The target is a CENP-V/GFA domain-containing protein from Pleosporineae.

Target sequence: MSDASEQPQPSLPTFDPNNCQTYPASCHCGTIQYSVLLSPPLPEWKVVSCNCSICSRNGYLLVYPERSQLHMTSGEDQLKNYTFGKKRNLHKFCGRCGSSVFFDPRMKEYGDSPPAPDLLGVNIRMFHGVNLKELNIMHIEDPSPGKSEDREQSREVEK

Starting minibinder: GILELEKKAKELIEELRKKNPILANIAIILLNHYGDRVPDDPEDYTEDDIEYIRKVVEQIEELLKQQ

The predicted pose of the binder on its target:
């Protein structure tokens, strides 16, 4: 899929270096450690809660920063990728404790929407110091909940 | 068919970008996220596959209407 004729897409137009916050994050066992810069910070950023099978099973509460806003500090080589279907989305989890940390839709690699931002889907459940009761949640519905699971083929964990 | 739906989705996303670029990015992710559940080759799509993607596109259209 190509969007070669489209105008440059601005990066997150609400990014404000005077209204941002960095969140330390880790998997449960601490092997995977990183930080995520958000602008605006939580709870102003609306968190996406999708009820599709992978999002519900991984417990995703998602924000979508650009790749450059996530900084791995340790353990990157211990991340494992879970994929299904077309295998485009890399659902990253800790190989030791199983925590679902973020997914990579490989926006740059697939080139679907140049100049589409190079986004990650980041599970804020891994963030330290966040009060989940104070989040602003946007709910997204699976268009066919029962039928979606029938379509989840080629399930695979990659080293 | 599915090529027509893909064209419609791109048009909706471009309209959404003019009004709310953040929601346009979310719409792209939704298409990619749910697109993992249909074949790569449009010629392999069943009617069920087309209807599945149609419902995703309708969700994007609803996001645009709320803008």
């Amino acid at each position: 899929m190509s969007d070669a004729s489209e105008q440059p897409q601005p990066s997150l137009p609400t990014f404000d270096p005077n209204n941002c916050q960095t969140y330390p994050a880790s998997c449960h066992c601490g092997t995977i450690q990183y930080s995520v810069l958000l602008s605006p910070p939580l709870p102003e950023w609306k968190v996406v809660s999708c009820n599709c099978s992978i999002c519900s099973r991984n417990g995703y509460l998602l924000v979508y920063p650009e790749r450059s806003q996530l900084h791995m500090t340790s353990g990157e080589d211990q991340l494992k990728n879970y994929t299904f279907g077309k295998k485009r989305n890399l659902h990253k989890f800790c190989g030791r404790c199983g925590s679902s940390v973020f997914f990579d839709p490989r926006m740059k690699e697939y080139g679907d929407s140049p100049p589409a931002p190079d986004l990650l889907g980041v599970n804020i459940r891994m963030f330290h110091g966040v009060n989940l009761k104070e989040l602003n949640i946007m709910h997204i519905e699976d268009p066919s909940p029962g039928k979606s699971e029938d379509r989840e083929q080629s399930r695979e964990v990659e080293k | 068919g599915i090529l027509e739906l893909e064209k419609k989705a791109k048009e909706l996303i471009e309209e959404l970008r003019k009004k709310n670029p953040i929601l346009a990015n979310i719409a792209i992710i939704l298409l990619n996220h749910y697109g993992d559940r249909v074949p790569d080759d449009p010629e392999d799509y069943t009617e069920d596959d087309i209807e599945y993607i149609r419902k995703v596109v309708e969700q994007i259209e609803e996001l645009l209407k709320q803008q």

All structures and effects described here come from a structural model, so they are plausible predictions that no experiment has checked.

## Step 1: Asp36 and Gln59

What happens when the starting binder takes D36K in helix 2 and Q59W in helix 3?

Prediction: It is expected to bind far worse. Binder Asp36 originally hydrogen-bonds to target Lys86 and Asn89, and binder Gln59 to the backbone of target Glu141. The variant cannot be placed reliably. A lysine near target Lys86 may be repelled, but either mutation could be responsible. The starting design remains the current lead.

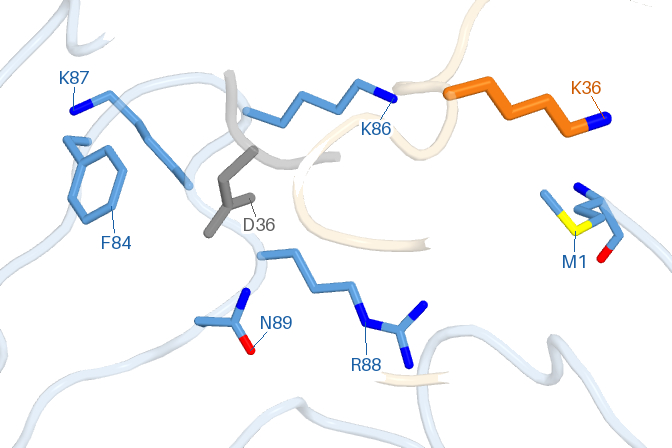
D36K laid onto the earlier pose near target Lys86 and Asn89, with the old side chain gray, the new one orange and target residues blue. The close-ups each come from a single predicted structure, whose polar contacts are dashed; the text counts only contacts that most of the models share.

## Step 2: Asp40

How does a large aromatic in the binder's loop, D40W, fare?

Prediction: The predicted effect is neutral. Where the aspartate rests against target Lys86, tryptophan lies against target Arg88 and Tyr110, apparently an even trade. The mutation is not kept.

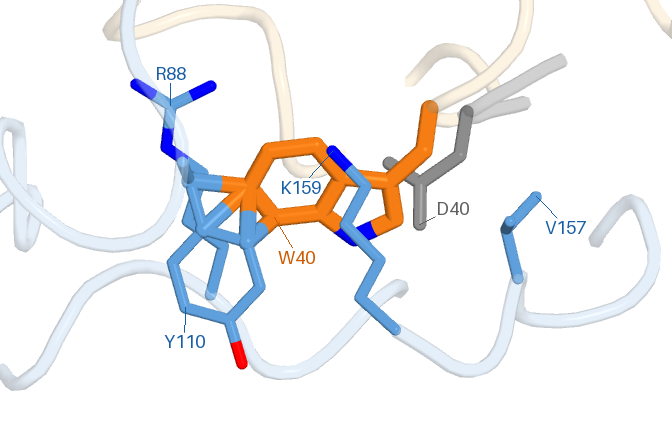
D40W near target Arg88 and Tyr110, with the old binder laid onto the new pose.

## Step 3: Pro21 and Asn32

What do P21G and N32Y do in helix 2?

Prediction: The design is predicted to bind better and becomes the current lead. Binder Asn32 touches target Arg88, whereas tyrosine reaches target Pro105 and Met107 and hydrogen-bonds to that proline's backbone. Glycine gives up most of the binder proline's contact with target Pro13. A ring with a polar tip plausibly suits the nonpolar side chains and exposed backbone, though neither mutation is tested alone.

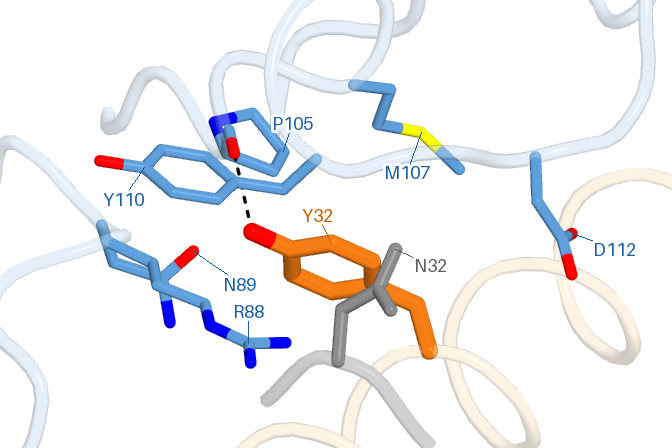
N32Y with target Arg88, Pro105 and Met107.

## Step 4: Asp36 and Arg37

What if D36N and R37Q replace two neighboring charges with amides?

Prediction: The predicted effect is strongly positive, and both mutations carry forward. In the preceding design, binder Asp36 only grazes the target; asparagine hydrogen-bonds to target Arg88. Binder Arg37 hydrogen-bonds to target Ser148, while glutamine finds no lasting partner. Removing a positive charge near target Lys147 and Arg151 might help, but the contacts alone do not explain so large a gain.

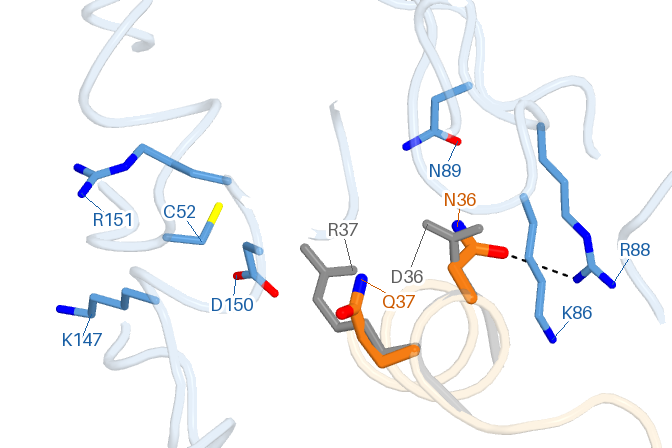
D36N and R37Q with target Arg88, Lys147 and Arg151.

## Step 5: Leu23 and Asn25

How does helix 2 respond to L23A with N25D?

Prediction: This variant is predicted to bind far worse and is dropped. In the current lead, Leu23 leans on target Lys46, and binder Asn25 touches target Leu119 while hydrogen-bonding to the backbone of target Tyr64. After mutation, no dependable binding arrangement emerges. Lost nonpolar bulk, a partly buried charge, or both could be the cause.

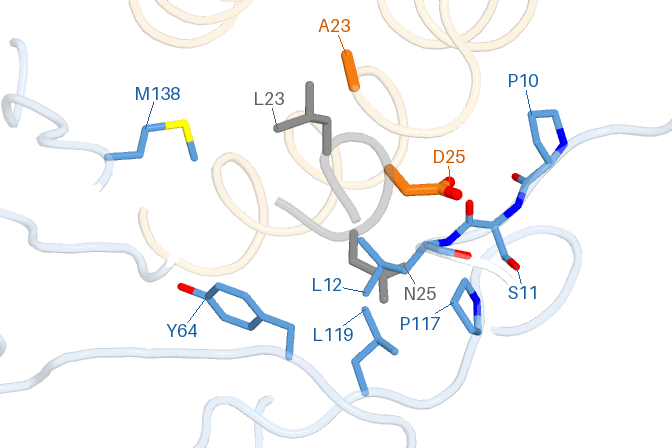
L23A and N25D with target Tyr64, Leu119 and Met138.

## Step 6: Tyr32 and Asp40

What follows when Y32F removes a hydroxyl and D40R reverses a charge?

Prediction: A large negative effect is predicted, so neither is kept. Phenylalanine still meets target Met107 and Tyr110 but cannot hydrogen-bond to target Pro105. Binder Asp40, which by now forms salt bridges with target Lys86 and Arg88, gives way to an arginine resting on target Tyr110, and the binder shifts. Charge repulsion and the missing hydrogen-bond donor may both contribute.

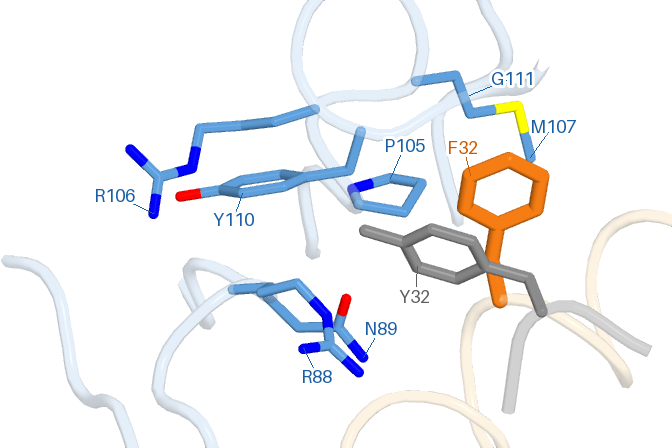
Y32F with target Pro105, Met107 and Tyr110.

## Step 7: Arg17 and Asp40

What comes of pairing R17W in helix 1 with D40T?

Prediction: The pair is predicted to bind far worse, and the current lead stands. Tryptophan meets target Leu12 and Pro13, whereas arginine scarcely reaches the target. Threonine loses both salt bridges and gains no steady contact. The binder moves, and its Tyr32 leaves target Pro105. The new packing apparently cannot offset these losses, whichever mutation causes the shift.

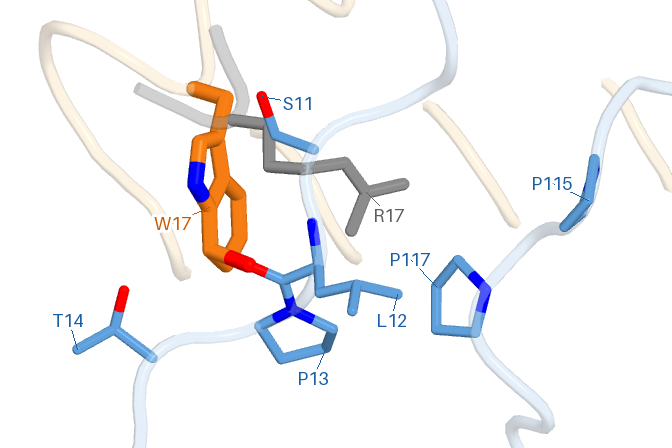
R17W with target Leu12 and Pro13.

## Step 8: Glu14 and Leu23

How do E14L and L23V compare with the current lead?

Prediction: The predicted effect is negative, and both are discarded. Binder Glu14 has no stable target contact, and leucine only brushes target Gln9. Valine still touches target Lys46, but binder Asn25 loses its hydrogen bond to target Tyr64, and binder Ile28 leaves target Leu119. Valine, shorter and less favorable in helices, may seat helix 2 less well, though its effect is not isolated.

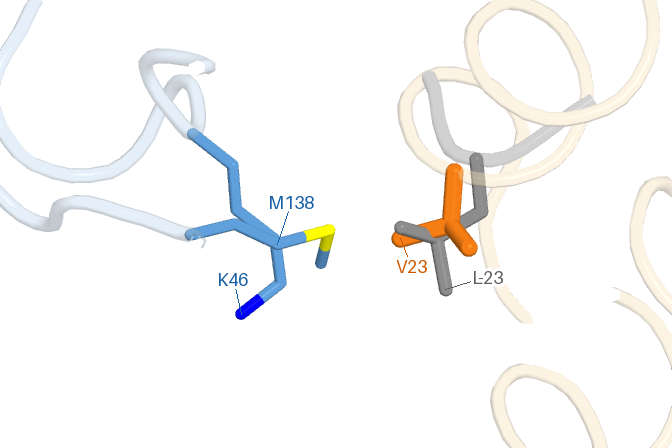
L23V with target Lys46 and Met138.

## Step 9: Gly35

What does adding a long, charged side chain with G35K do?

Prediction: The binder is predicted to bind better, and G35K joins the current lead. Both residues make the same backbone hydrogen bond to target Lys86, and binder Ile28 loses contact with target Met107, so the contacts do not explain the gain. Lysine may steady the helix better than flexible glycine.

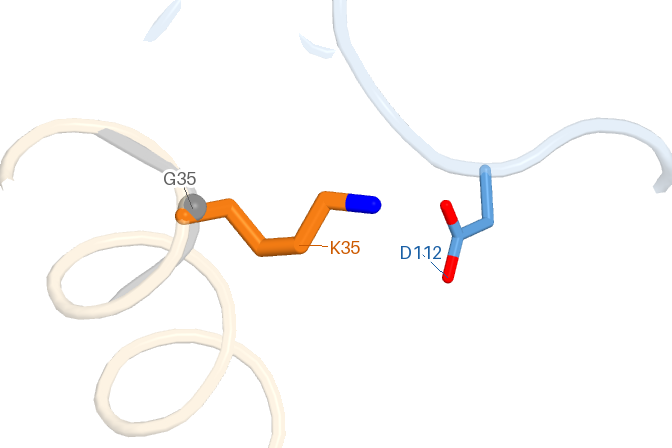
G35K with target Asp112.

## Step 10: Ile29 and Asn36

What results from I29M together with N36D?

Prediction: Predicted binding is about the same, and neither is adopted. Methionine keeps isoleucine's contacts with target Tyr64 and Leu119 and adds target Phe103, Pro105 and Met107. Meanwhile, binder His33 loses target Phe103, and the aspartate lacks asparagine's hydrogen bond to target Arg88. Touching more residues need not improve a design.

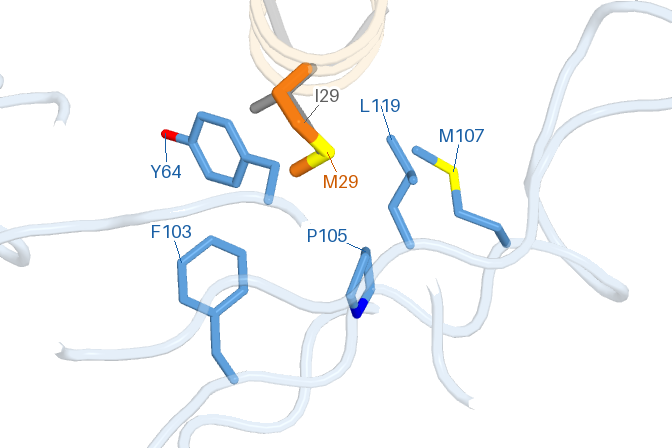
I29M with target Tyr64, Phe103, Pro105, Met107 and Leu119.

## Step 11: Arg17 and Tyr32

How does the binder take R17A with Y32W?

Prediction: Little change is predicted, so the current lead stays. Tryptophan covers target Pro105, Met107 and Tyr110 as tyrosine does, but hydrogen-bonds to target Asn89 instead of the proline's backbone. Alanine touches target Ser11, replacing arginine's glancing contacts. The patch seems to accept either aromatic with a hydrogen-bond donor.

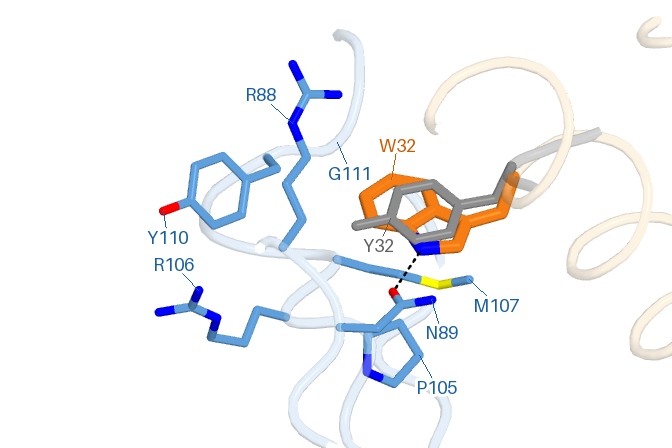
Y32W with target Asn89, Pro105, Met107 and Tyr110.

## Step 12: Ile26

Does trimming one carbon with I26V matter?

Prediction: The predicted effect is neutral. Valine sits against target Val48 and Tyr64 just as isoleucine does, suggesting that either branched side chain covers this nonpolar spot. Isoleucine is retained.

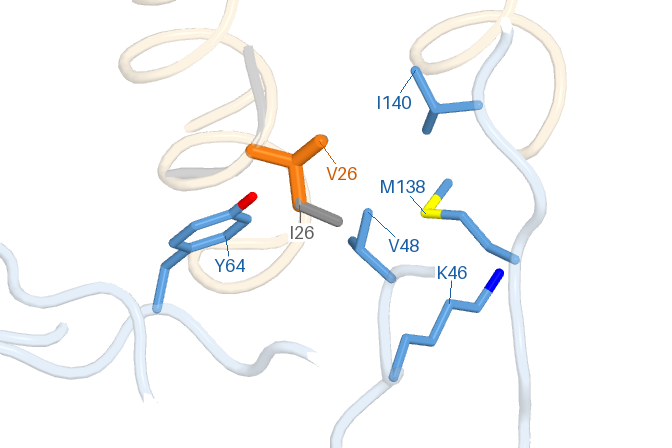
I26V with target Val48 and Tyr64.

## Step 13: Val38 and Gln59

What about V38F in the loop and Q59L in helix 3?

Prediction: This design is predicted to bind worse and is set aside. Phenylalanine loses valine's backbone hydrogen bond to target Lys86. Leucine touches target Met138 but gives up glutamine's hydrogen bond to target Glu141 and its contact with target Pro143. Binder Tyr32 also leaves target Pro105. New contacts, including a salt bridge from binder Lys35 to target Asp112, apparently fail to compensate.

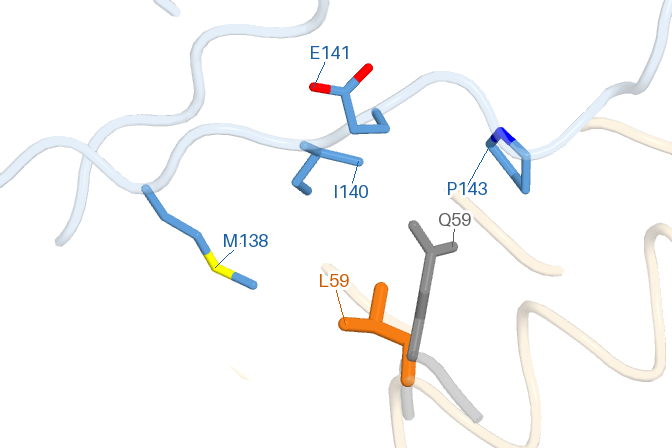
Q59L with target Met138, Glu141 and Pro143.

## Step 14: Pro39 and Val56

What happens when P39Y and V56F introduce two aromatic rings?

Prediction: The predicted effect is strongly negative, and both are dropped. Tyrosine, like proline, only skims target Lys86, and phenylalanine loses valine's faint contact with target Pro143. The binder shifts, breaking the hydrogen bond from its Asn25 to target Tyr64. The mutations may disturb the binder's own loop shape or helix packing.

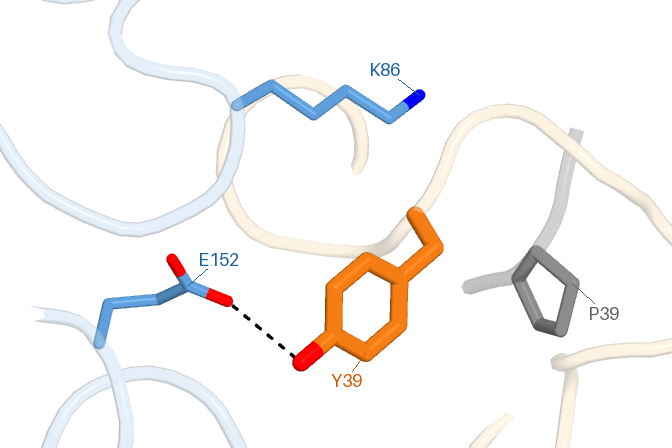
P39Y with target Lys86 and Glu152.

## Step 15: His33 and Asn36

How does H33F fare alongside N36D?

Prediction: The variant is predicted to bind about as well, and is not kept. Phenylalanine preserves histidine's contact with target Phe103, so either ring seems to fit. The aspartate again lacks the hydrogen bond to target Arg88, while binder Tyr32 gains one to the backbone of target Asn89.

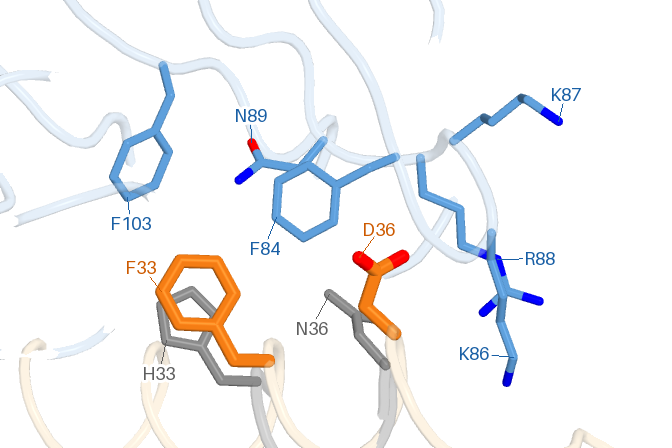
H33F and N36D with target Arg88, Asn89 and Phe103.

## Step 16: Asn36

What does N36D do on its own?

Prediction: No real change is predicted, and asparagine stays. The hydrogen bond to target Arg88 disappears, and binder Tyr32 again picks up target Asn89. The lost bond therefore looks dispensable. This hints that R37Q matters in step 4, although the binder has since acquired Lys35.

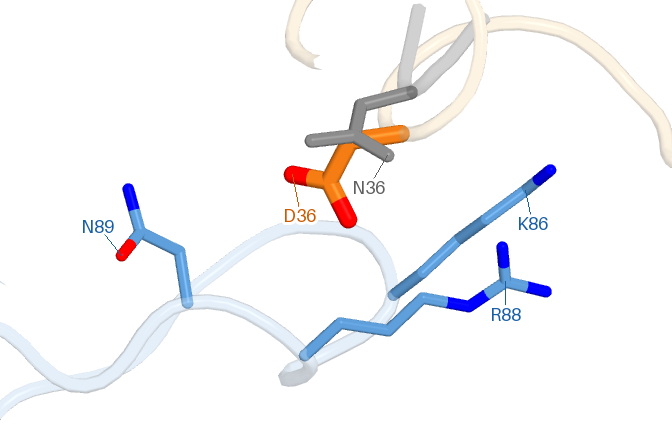
N36D with target Lys86, Arg88 and Asn89.

## Step 17: Asp40

What if D40N removes the charge but keeps the shape?

Prediction: The predicted effect is neutral, leaving the current lead unchanged. A hydrogen bond to target Lys86 replaces the salt bridges with target Lys86 and Arg88, suggesting that a neutral polar partner is enough here.

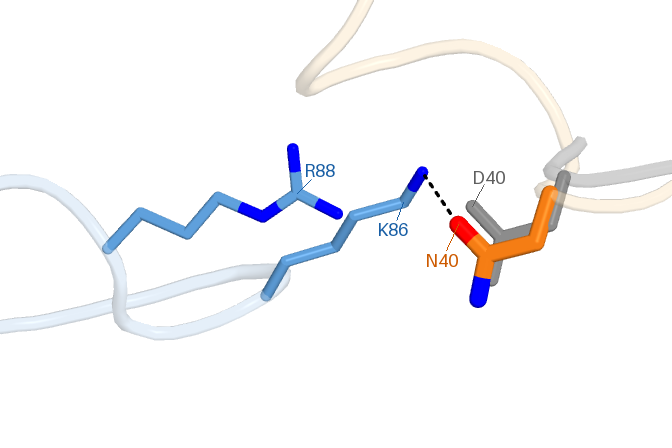
D40N with target Lys86 and Arg88.

## What the predictions favor

The best design comes from step 9. It carries P21G, N32Y, G35K, D36N and R37Q, and is predicted to bind far better than the start.

Final minibinder: GILELEKKAKELIEELRKKNGILANIAIILLYHYKNQVPDDPEDYTEDDIEYIRKVVEQIEELLKQQ

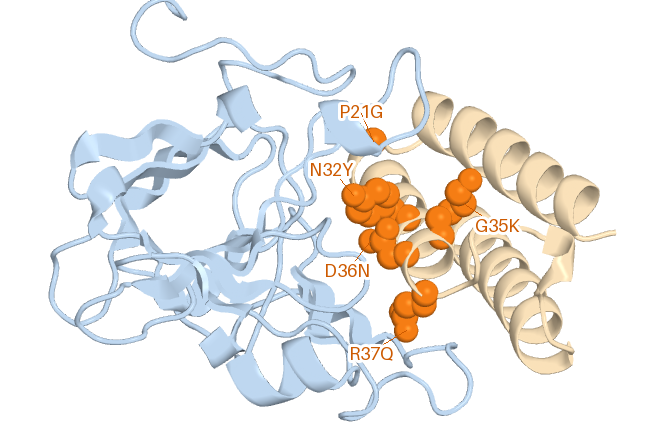
The final complex, with the target pale blue, the binder pale orange and side chains that differ from the start as orange spheres.

The predictions favor a helix 2 with a nonpolar face, where binder Ile26, Ile28 and Ile29 cover target Val48, Tyr64, Pro117 and Leu119. Binder position 32 suits an aromatic that can donate a hydrogen bond, beside target Pro105, Met107 and Tyr110. Position 33 accepts histidine or phenylalanine against target Phe103, and position 35 prefers lysine to glycine.

Near target Lys86 and Arg88, the predictions favor aspartate or asparagine at binder positions 36 and 40, along with glutamine at 37, although the starting design also tolerates tryptophan at 40. Positive charges at 36 or 40 appear only in designs predicted to bind far worse.

Binder Leu23, Asn25, Val38 and Gln59 seem worth preserving, the last three for their hydrogen bonds to target Tyr64, Lys86 and Glu141. Bulky aromatics at binder positions 17, 38, 39, 56 and 59 look best avoided. These cautions all rest on paired mutations, so each position's share remains uncertain.